Engineer: The target is glucosamine 6-phosphate N-acetyltransferase 1 from Dictyostelium discoideum: MSSIVDDGISFRPLDIDDFDKGYSECLQQLTEAKFTKEQFIERFNQIKKQSDTYFLIVAVDVKLNKIIACGSLFVEKKFIRNCGKCGHIEDIVVNNNYRGKNLGLRIIEQLKCIGSQAGCYKIILDCSEANVKFYEKCKFERKGVQMSIYLPTPPKL

The starting design is a 65-residue minibinder: SREKMQDELKRMFFHLAPMRLKAKKMLKKAKKSGSKKDMKDYKKFNAEVKKFEKEYKKLKAKYNQ

Predicted structure:
């Protein structure tokens, strides 16, 4: 099955070989995301074991064979809504050098399609105030606020 | 191989999602317009979606054996 290609950009699921295509470098535009190839492969295989839960996708510049955007969907299984599912969009990143190609919108639209097909009754995300208007263009509604607490590194046992 | 079947299922699921959405949009358009052409376009595209769905379900069943 071939990838979807538009304007020399291919959208597809994350692949085990994508460490070598700049996946870590792309994520680092969002937050701390330095890891070795061995750490990438280990995490990739953990995620692959739960393929009904995790949907990680990338956009690739076909000419350069380089990852230029990524995003993920986590499918939360619940008992409410008669054993419903809630999709969570996470880790949306677009390479700053590829602005003007609507990559953010295109990633979000693909994740919305995936969430709908997986049977999610809704899809949620959190964003900064600066990004609210972008996600409203993606047809998301402002609902509430994120609450977080950062935990210390656990002690060794 | 089982790993190759899993990879193919993942790619098929990825592609099928936007295809299903497009078919739904085409049907909604055809119903709103009442156009005979729009309904013909929908039926042609939806047949391809159903063919792809059948292949996906067949592989999924084999993978789950």

How does it sit?

Analyst: All structures and binding effects here come from computation, not measurement. The binder's first helix makes most contacts. Its Phe14 lies against target Phe11, Arg12, Pro13, Ile57, Gln110 and Ile114, its Phe13 against target Phe55, Gln117 and Ala118, and its Ala17 against target Cys113, Ile114 and Gln117. Binder Glu3 and Asp7 form salt bridges with target Lys48.

Engineer: Does the binder hold on more tightly with tyrosine in place of Asp7, tryptophan in place of Phe14, leucine in place of Ala17 and tyrosine in place of Arg20?

Analyst: Seemingly not; its predicted grip loosens greatly, and no reliable pose emerges. The edits remove an acid paired with target Lys48 and an arginine hydrogen-bonded to target Gln117, and enlarge two packed side chains. Crowding is plausible, but no edit is isolated.

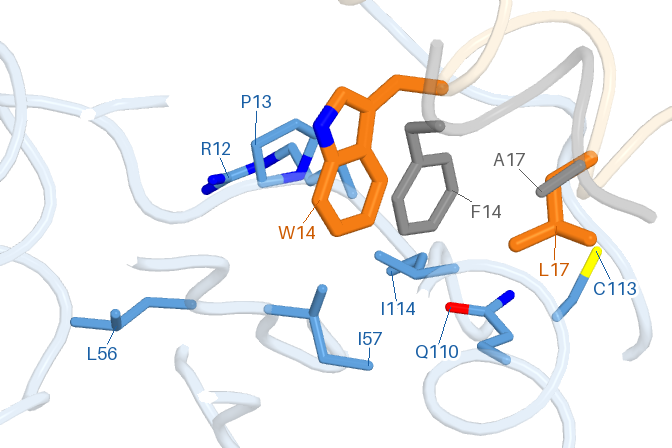
Tryptophan in place of Phe14 and leucine in place of Ala17, old side chains gray and new orange, with target residues including Pro13, Ile57 and Ile114 in blue. Throughout, dashed lines are the polar contacts of just the one model drawn; the text follows the consensus of the predictions, so the two can differ.

Engineer: Is the hold reduced by glycine in place of Asp7, alanine in place of Leu16, tyrosine in place of Ala17 and glutamate in place of Lys60?

Analyst: Yes, the predicted hold is much reduced, with placement uncertain. Binder Leu16 rested on target Gln117, while second-helix Lys60 only grazed target Asp52. Glycine may destabilize the helix, and tyrosine may not fit where alanine did.

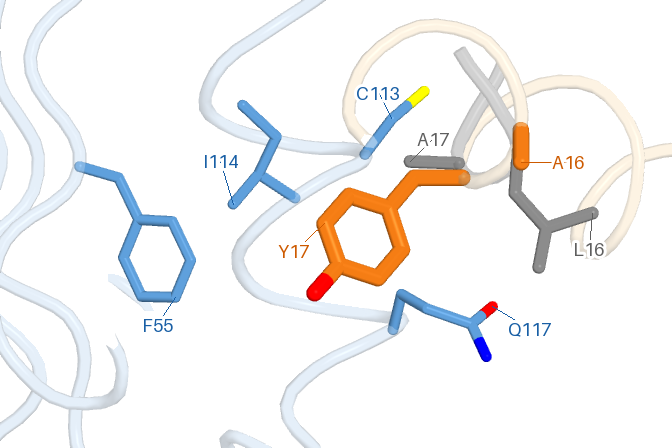
Tyrosine in place of Ala17 and alanine in place of Leu16, with target Cys113, Ile114 and Gln117.

Engineer: Could leucine in place of Phe14 and alanine in place of Phe52 weaken the interaction?

Analyst: Yes, they are predicted to weaken it severely, leaving no dependable pose. Leucine may underfill the ring's broad site, though the second helix also gives up the ring that met target Met1.

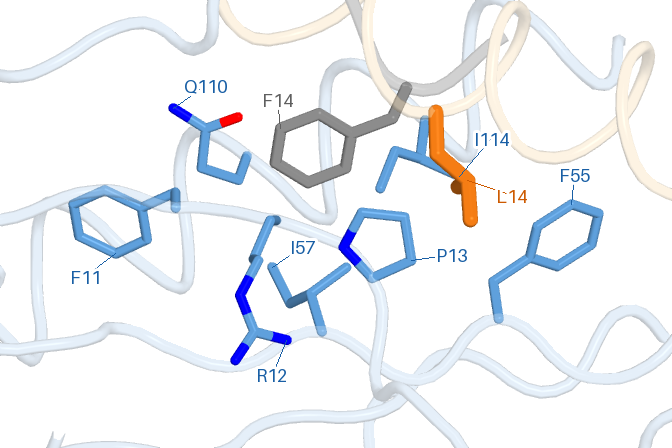
Leucine in place of Phe14, with target Phe11, Pro13, Ile57 and Ile114.

Engineer: Does methionine in place of Phe13 tighten the grip?

Analyst: Seemingly not; the modelled grip loosens sharply, and the binder cannot be placed reliably. Methionine is hydrophobic but flexible, so the patch around target Phe55 and Ala118 may need a firmer shape.

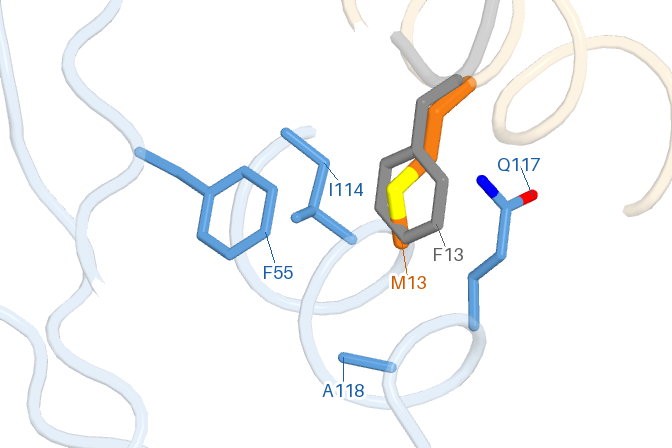
Methionine in place of Phe13, with target Phe55, Gln117 and Ala118.

Engineer: Does leucine in place of Lys22 reduce the hold?

Analyst: Yes, the computed hold falls steeply, with no trustworthy pose. This first-helix lysine had no consistent target partner, so contacts do not explain the result.

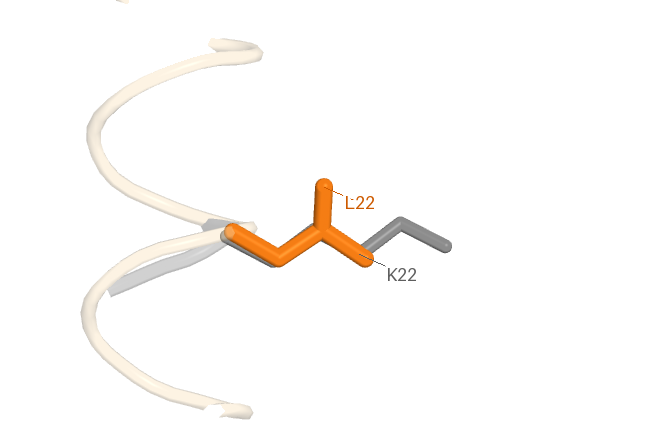
Leucine in place of Lys22, overlaid on the earlier pose, with no target residue near enough to draw.

Engineer: Could aspartate in place of Glu3 and threonine in place of Lys10 weaken the interaction?

Analyst: Yes, a large weakening is expected, and the pose is unresolved. The shorter acid may struggle to reach target Lys48. Threonine, less suited to helices, replaces a long chain lying on target Pro13. Either could matter.

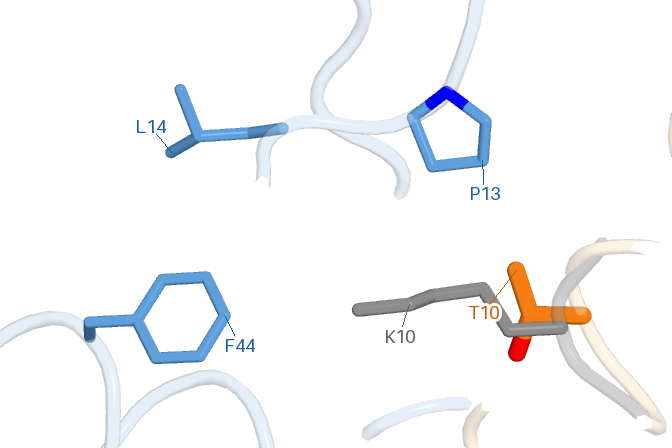
Threonine in place of Lys10, overlaid on the earlier pose, with target Pro13, Leu14 and Phe44.

Engineer: Is the grip tighter with asparagine in place of Glu3, phenylalanine in place of Glu8, lysine in place of Phe13 and leucine in place of Arg20?

Analyst: Seemingly not; it is predicted to be far looser, without a clear pose. Binder Glu8 only brushed target Met1. Likelier costs are a charge on the hydrophobic patch at target Phe55 and the removal of polar partners for target Lys48 and Gln117.

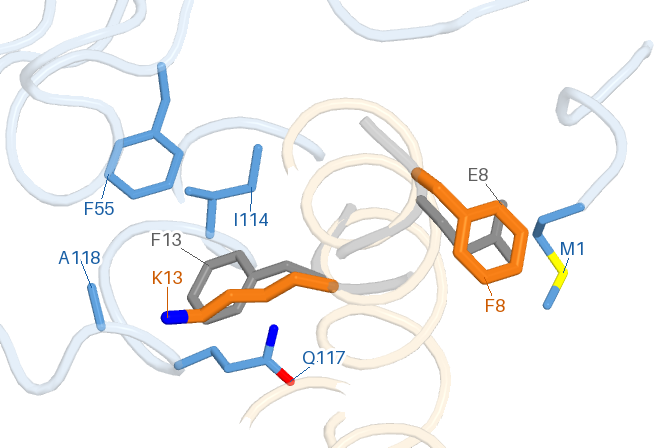
Lysine in place of Phe13 and phenylalanine in place of Glu8, overlaid on the earlier pose, with target Met1, Phe55 and Gln117.

Engineer: Do tyrosine in place of Phe13 and tryptophan in place of Phe14 reduce the hold?

Analyst: Yes, the modelled hold is greatly reduced, and placement is doubtful. Both stay aromatic, so the added hydroxyl or larger ring may fit poorly around target Phe55 and Ile57.

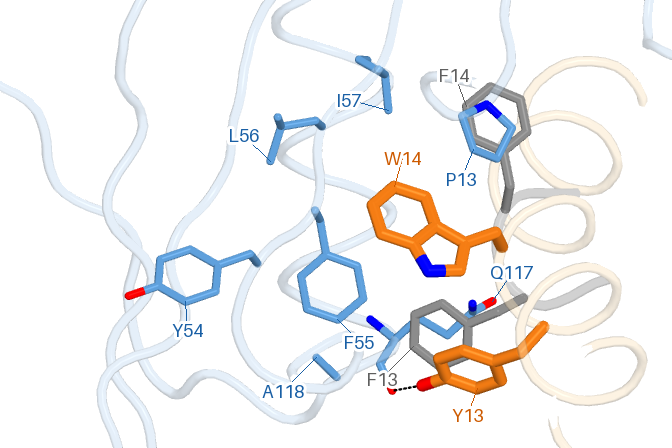
Tyrosine in place of Phe13 and tryptophan in place of Phe14, with target Pro13, Phe55 and Ile57.

Engineer: Could arginine in place of Phe14 and methionine in place of His15 weaken the interaction?

Analyst: Yes, they are predicted to weaken it. Arginine loses the ring's contacts with target Ile57 and Ile114 and hydrogen-bonds to the backbone of target Ser51 and Tyr54. Methionine lacks histidine's bond to the target Ser2 backbone. The pose shifts, separating binder Glu3 and Gln6 from target Lys48. The new bonds apparently cannot compensate.

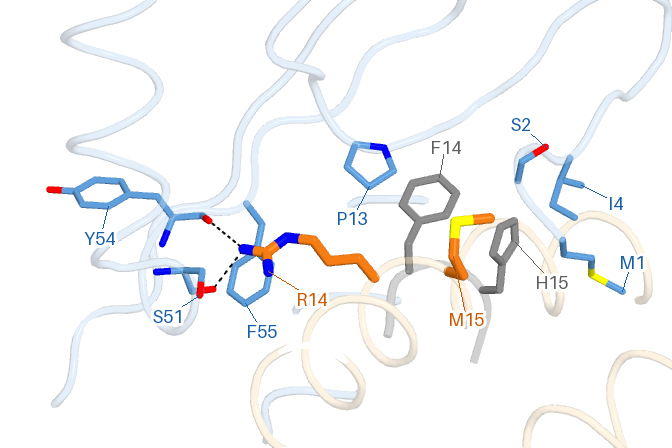
Arginine in place of Phe14 and methionine in place of His15, with target Ser2, Ser51 and Tyr54.

Engineer: Does it hold more tightly with aspartate in place of Arg11, isoleucine in place of Phe13, serine in place of Pro18 and lysine in place of Arg20?

Analyst: Seemingly yes; predicted binding improves, and this replaces the starting design as the current lead. Isoleucine keeps the ring's packing partners and adds target Ile114. Serine hydrogen-bonds to target Gln110, which proline only rested against, and touches target Ile4. Removing proline may also regularize the helix. Aspartate trades a salt bridge with target Asp15 for contact with target Met1, and lysine meets target Cys113 instead of Gln117. No edit earns the credit alone.

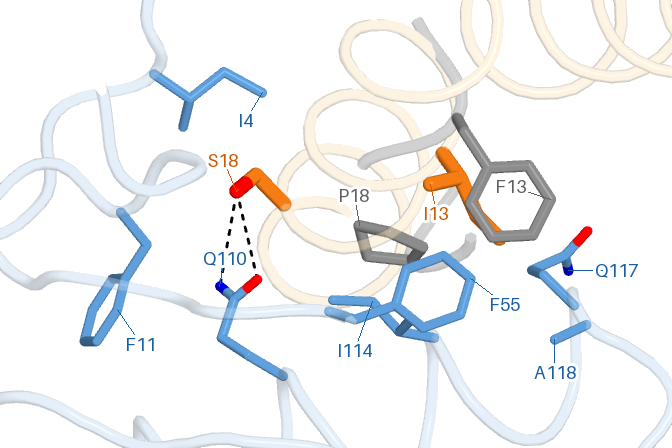
Isoleucine in place of Phe13 and serine in place of Pro18, with target Ile4, Phe55, Gln110 and Ile114.

Engineer: On that lead, does serine in place of Lys10 reduce the hold?

Analyst: No, the predicted hold is about the same, and the edit is not kept. Serine leaves target Pro13 and bonds to the target Ser51 backbone. Losses elsewhere, including binder His15 and Ser18 touching target Ile4, may offset that.

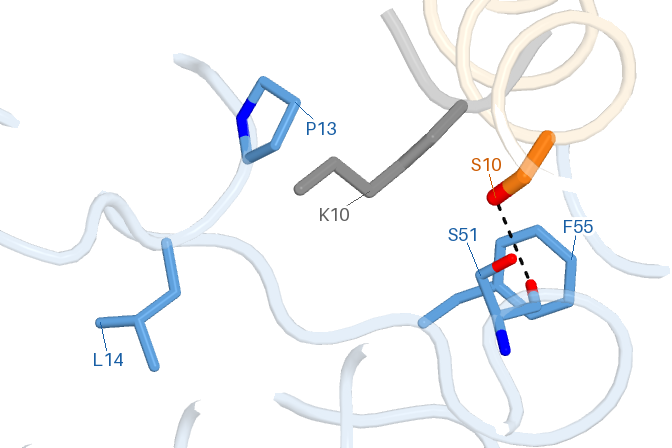
Serine in place of Lys10, with target Pro13, Ser51 and Phe55.

Engineer: Could arginine in place of Asp11, lysine in place of His15, proline in place of Ser18 and arginine in place of Lys20 weaken the interaction?

Analyst: Yes, it is computed to be far weaker, with no settled pose. This step reverses three kept edits, removing the hydroxyl bonded to target Gln110. It also replaces the histidine lying on target Met1 and Ile4, so the cause is ambiguous.

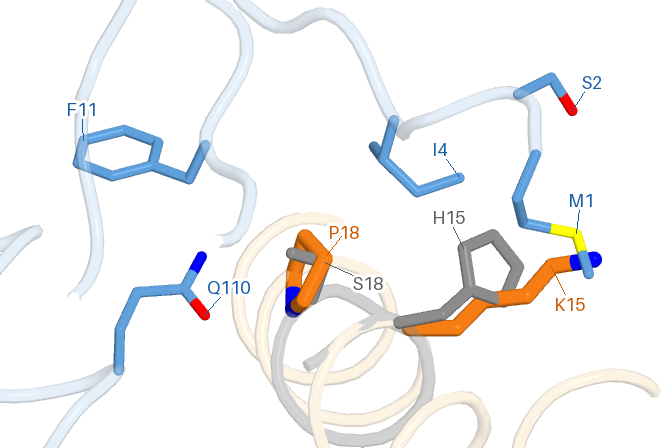
Lysine in place of His15 and proline in place of Ser18, with target Met1, Ile4 and Gln110.

Engineer: Do arginine in place of Gln6 and tryptophan in place of Tyr56 tighten the grip?

Analyst: Seemingly yes; the modelled grip tightens, and both join the current lead. Arginine lies against target Lys49, giving up glutamine's bond to target Ser51. On the second helix, tryptophan rests on target Gln117, which tyrosine scarcely reached. Added packing from either may explain the gain.

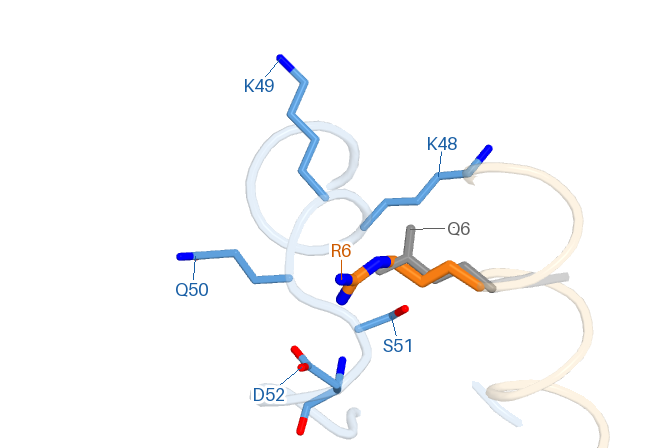
Arginine in place of Gln6, with target Lys49, Ser51 and Asp52.

Engineer: With those present, does serine in place of Lys10 reduce the hold?

Analyst: No, the predicted hold becomes firmer, so serine joins the current lead. It again leaves target Pro13 and bonds to the target Ser51 backbone. Now binder Arg6 also gains bonds to target Ser51 and the target Lys49 backbone, and touches target Asp52. The small serine may let arginine settle, which would explain why it was neutral earlier.

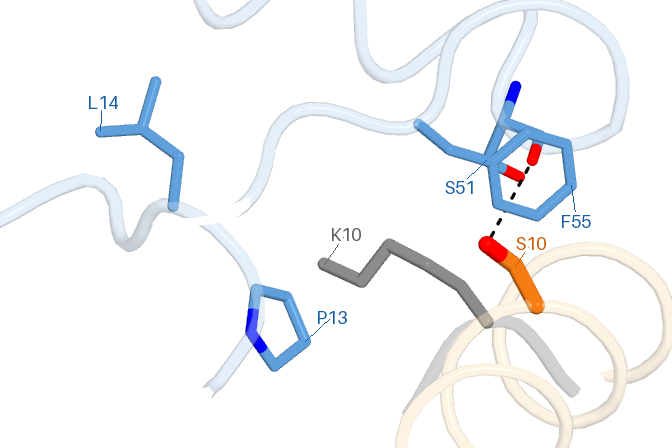
Serine in place of Lys10, with target Pro13, Leu14 and Ser51.

Engineer: Could leucine in place of Lys22 weaken this lead's interaction?

Analyst: Yes, a severe weakening is again predicted, with the pose uncertain. The lysine now touches target Ile4, but leucine fared badly without that contact too, so the cause remains unexplained.

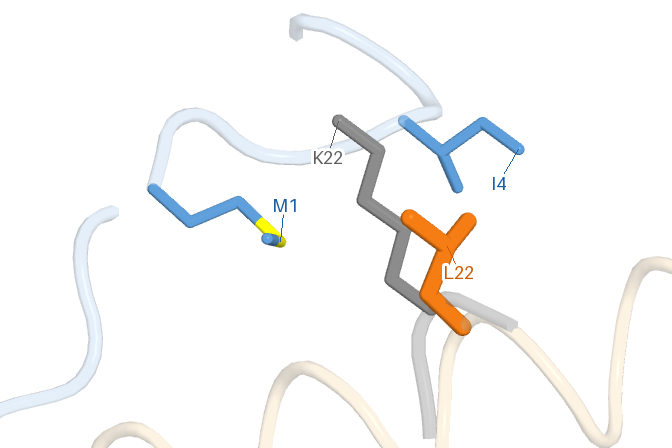
Leucine in place of Lys22, with target Met1 and Ile4.

Engineer: Is the grip tighter with tryptophan in place of Arg6, threonine in place of Asp7 and asparagine in place of both Lys22 and Lys25?

Analyst: Seemingly not; the computed grip is far looser. Tryptophan and threonine merely skim the region around target Ser51, where their predecessors made hydrogen bonds. Binder Asn22 still touches target Ile4, but binder Asn25 loses the salt bridge to target Asp6. These polar losses probably contribute.

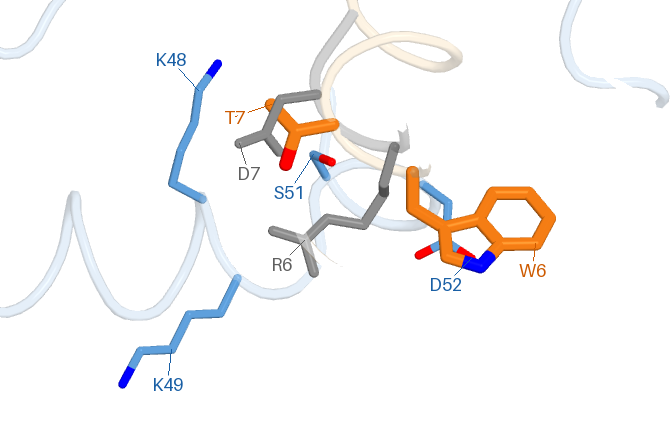
Tryptophan in place of Arg6 and threonine in place of Asp7, with target Lys48, Lys49 and Ser51.

Engineer: Does glutamine in place of Ser18 reduce the hold?

Analyst: Yes, the predicted hold is reduced. Glutamine bonds to the backbone of target Ile4 and Phe11 instead of to target Gln110. Binder Asp7 and Met19 lose contact with target Lys48 and Ile4, respectively, suggesting the longer side chain disturbs the fit.

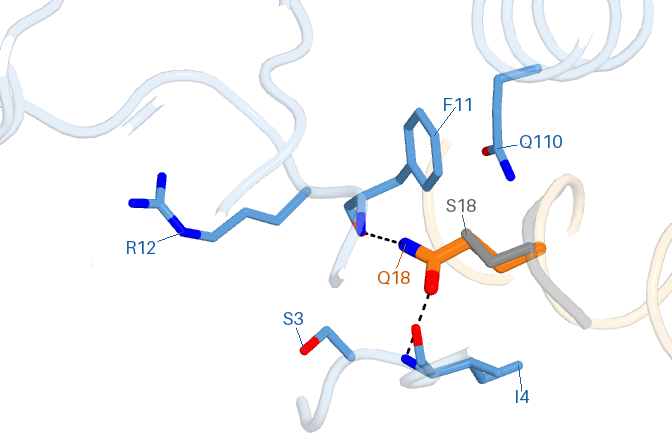
Glutamine in place of Ser18, with target Ile4, Phe11 and Gln110.

Engineer: Which design is best overall?

Analyst: The current lead, with a confidently modelled interface and far better predicted binding than the start: SREKMRDELSDMIFHLASMKLKAKKMLKKAKKSGSKKDMKDYKKFNAEVKKFEKEWKKLKAKYNQ

It carries forward Arg6, Ser10, Asp11, Ile13, Ser18, Lys20 and Trp56.

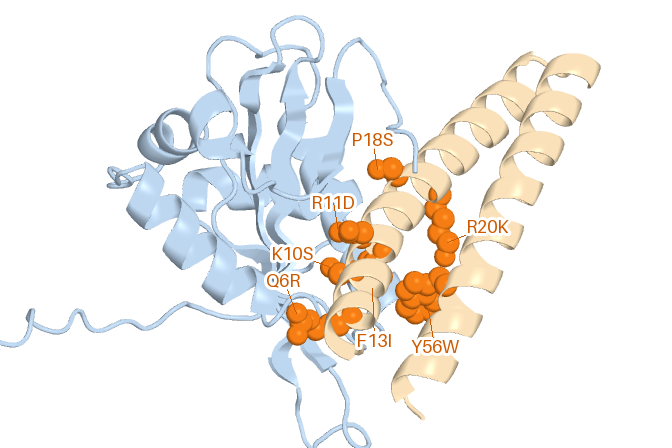
The whole final complex, target pale blue and binder pale orange, with side chains that differ from the start as orange spheres.

Engineer: What does this target want from a binder?

Analyst: The predictions favor a helix presenting hydrophobic Ile13, Phe14 and a small Ala17 to target Phe55, Ile57, Cys113 and Ile114. At one end, they favor hydrogen bonds from binder Arg6, Asp7 and Ser10 around target Ser51. Further along, the favored design sets His15 against the target's N-terminus, a short polar Ser18 at target Gln110, and a positive Lys25 at target Asp6.

They disfavor methionine at binder position 13, glutamine at 18 and leucine at 22, each tried alone. Every step replacing binder Phe14 or His15, or enlarging Ala17, is also predicted to bind less well, though always alongside other edits.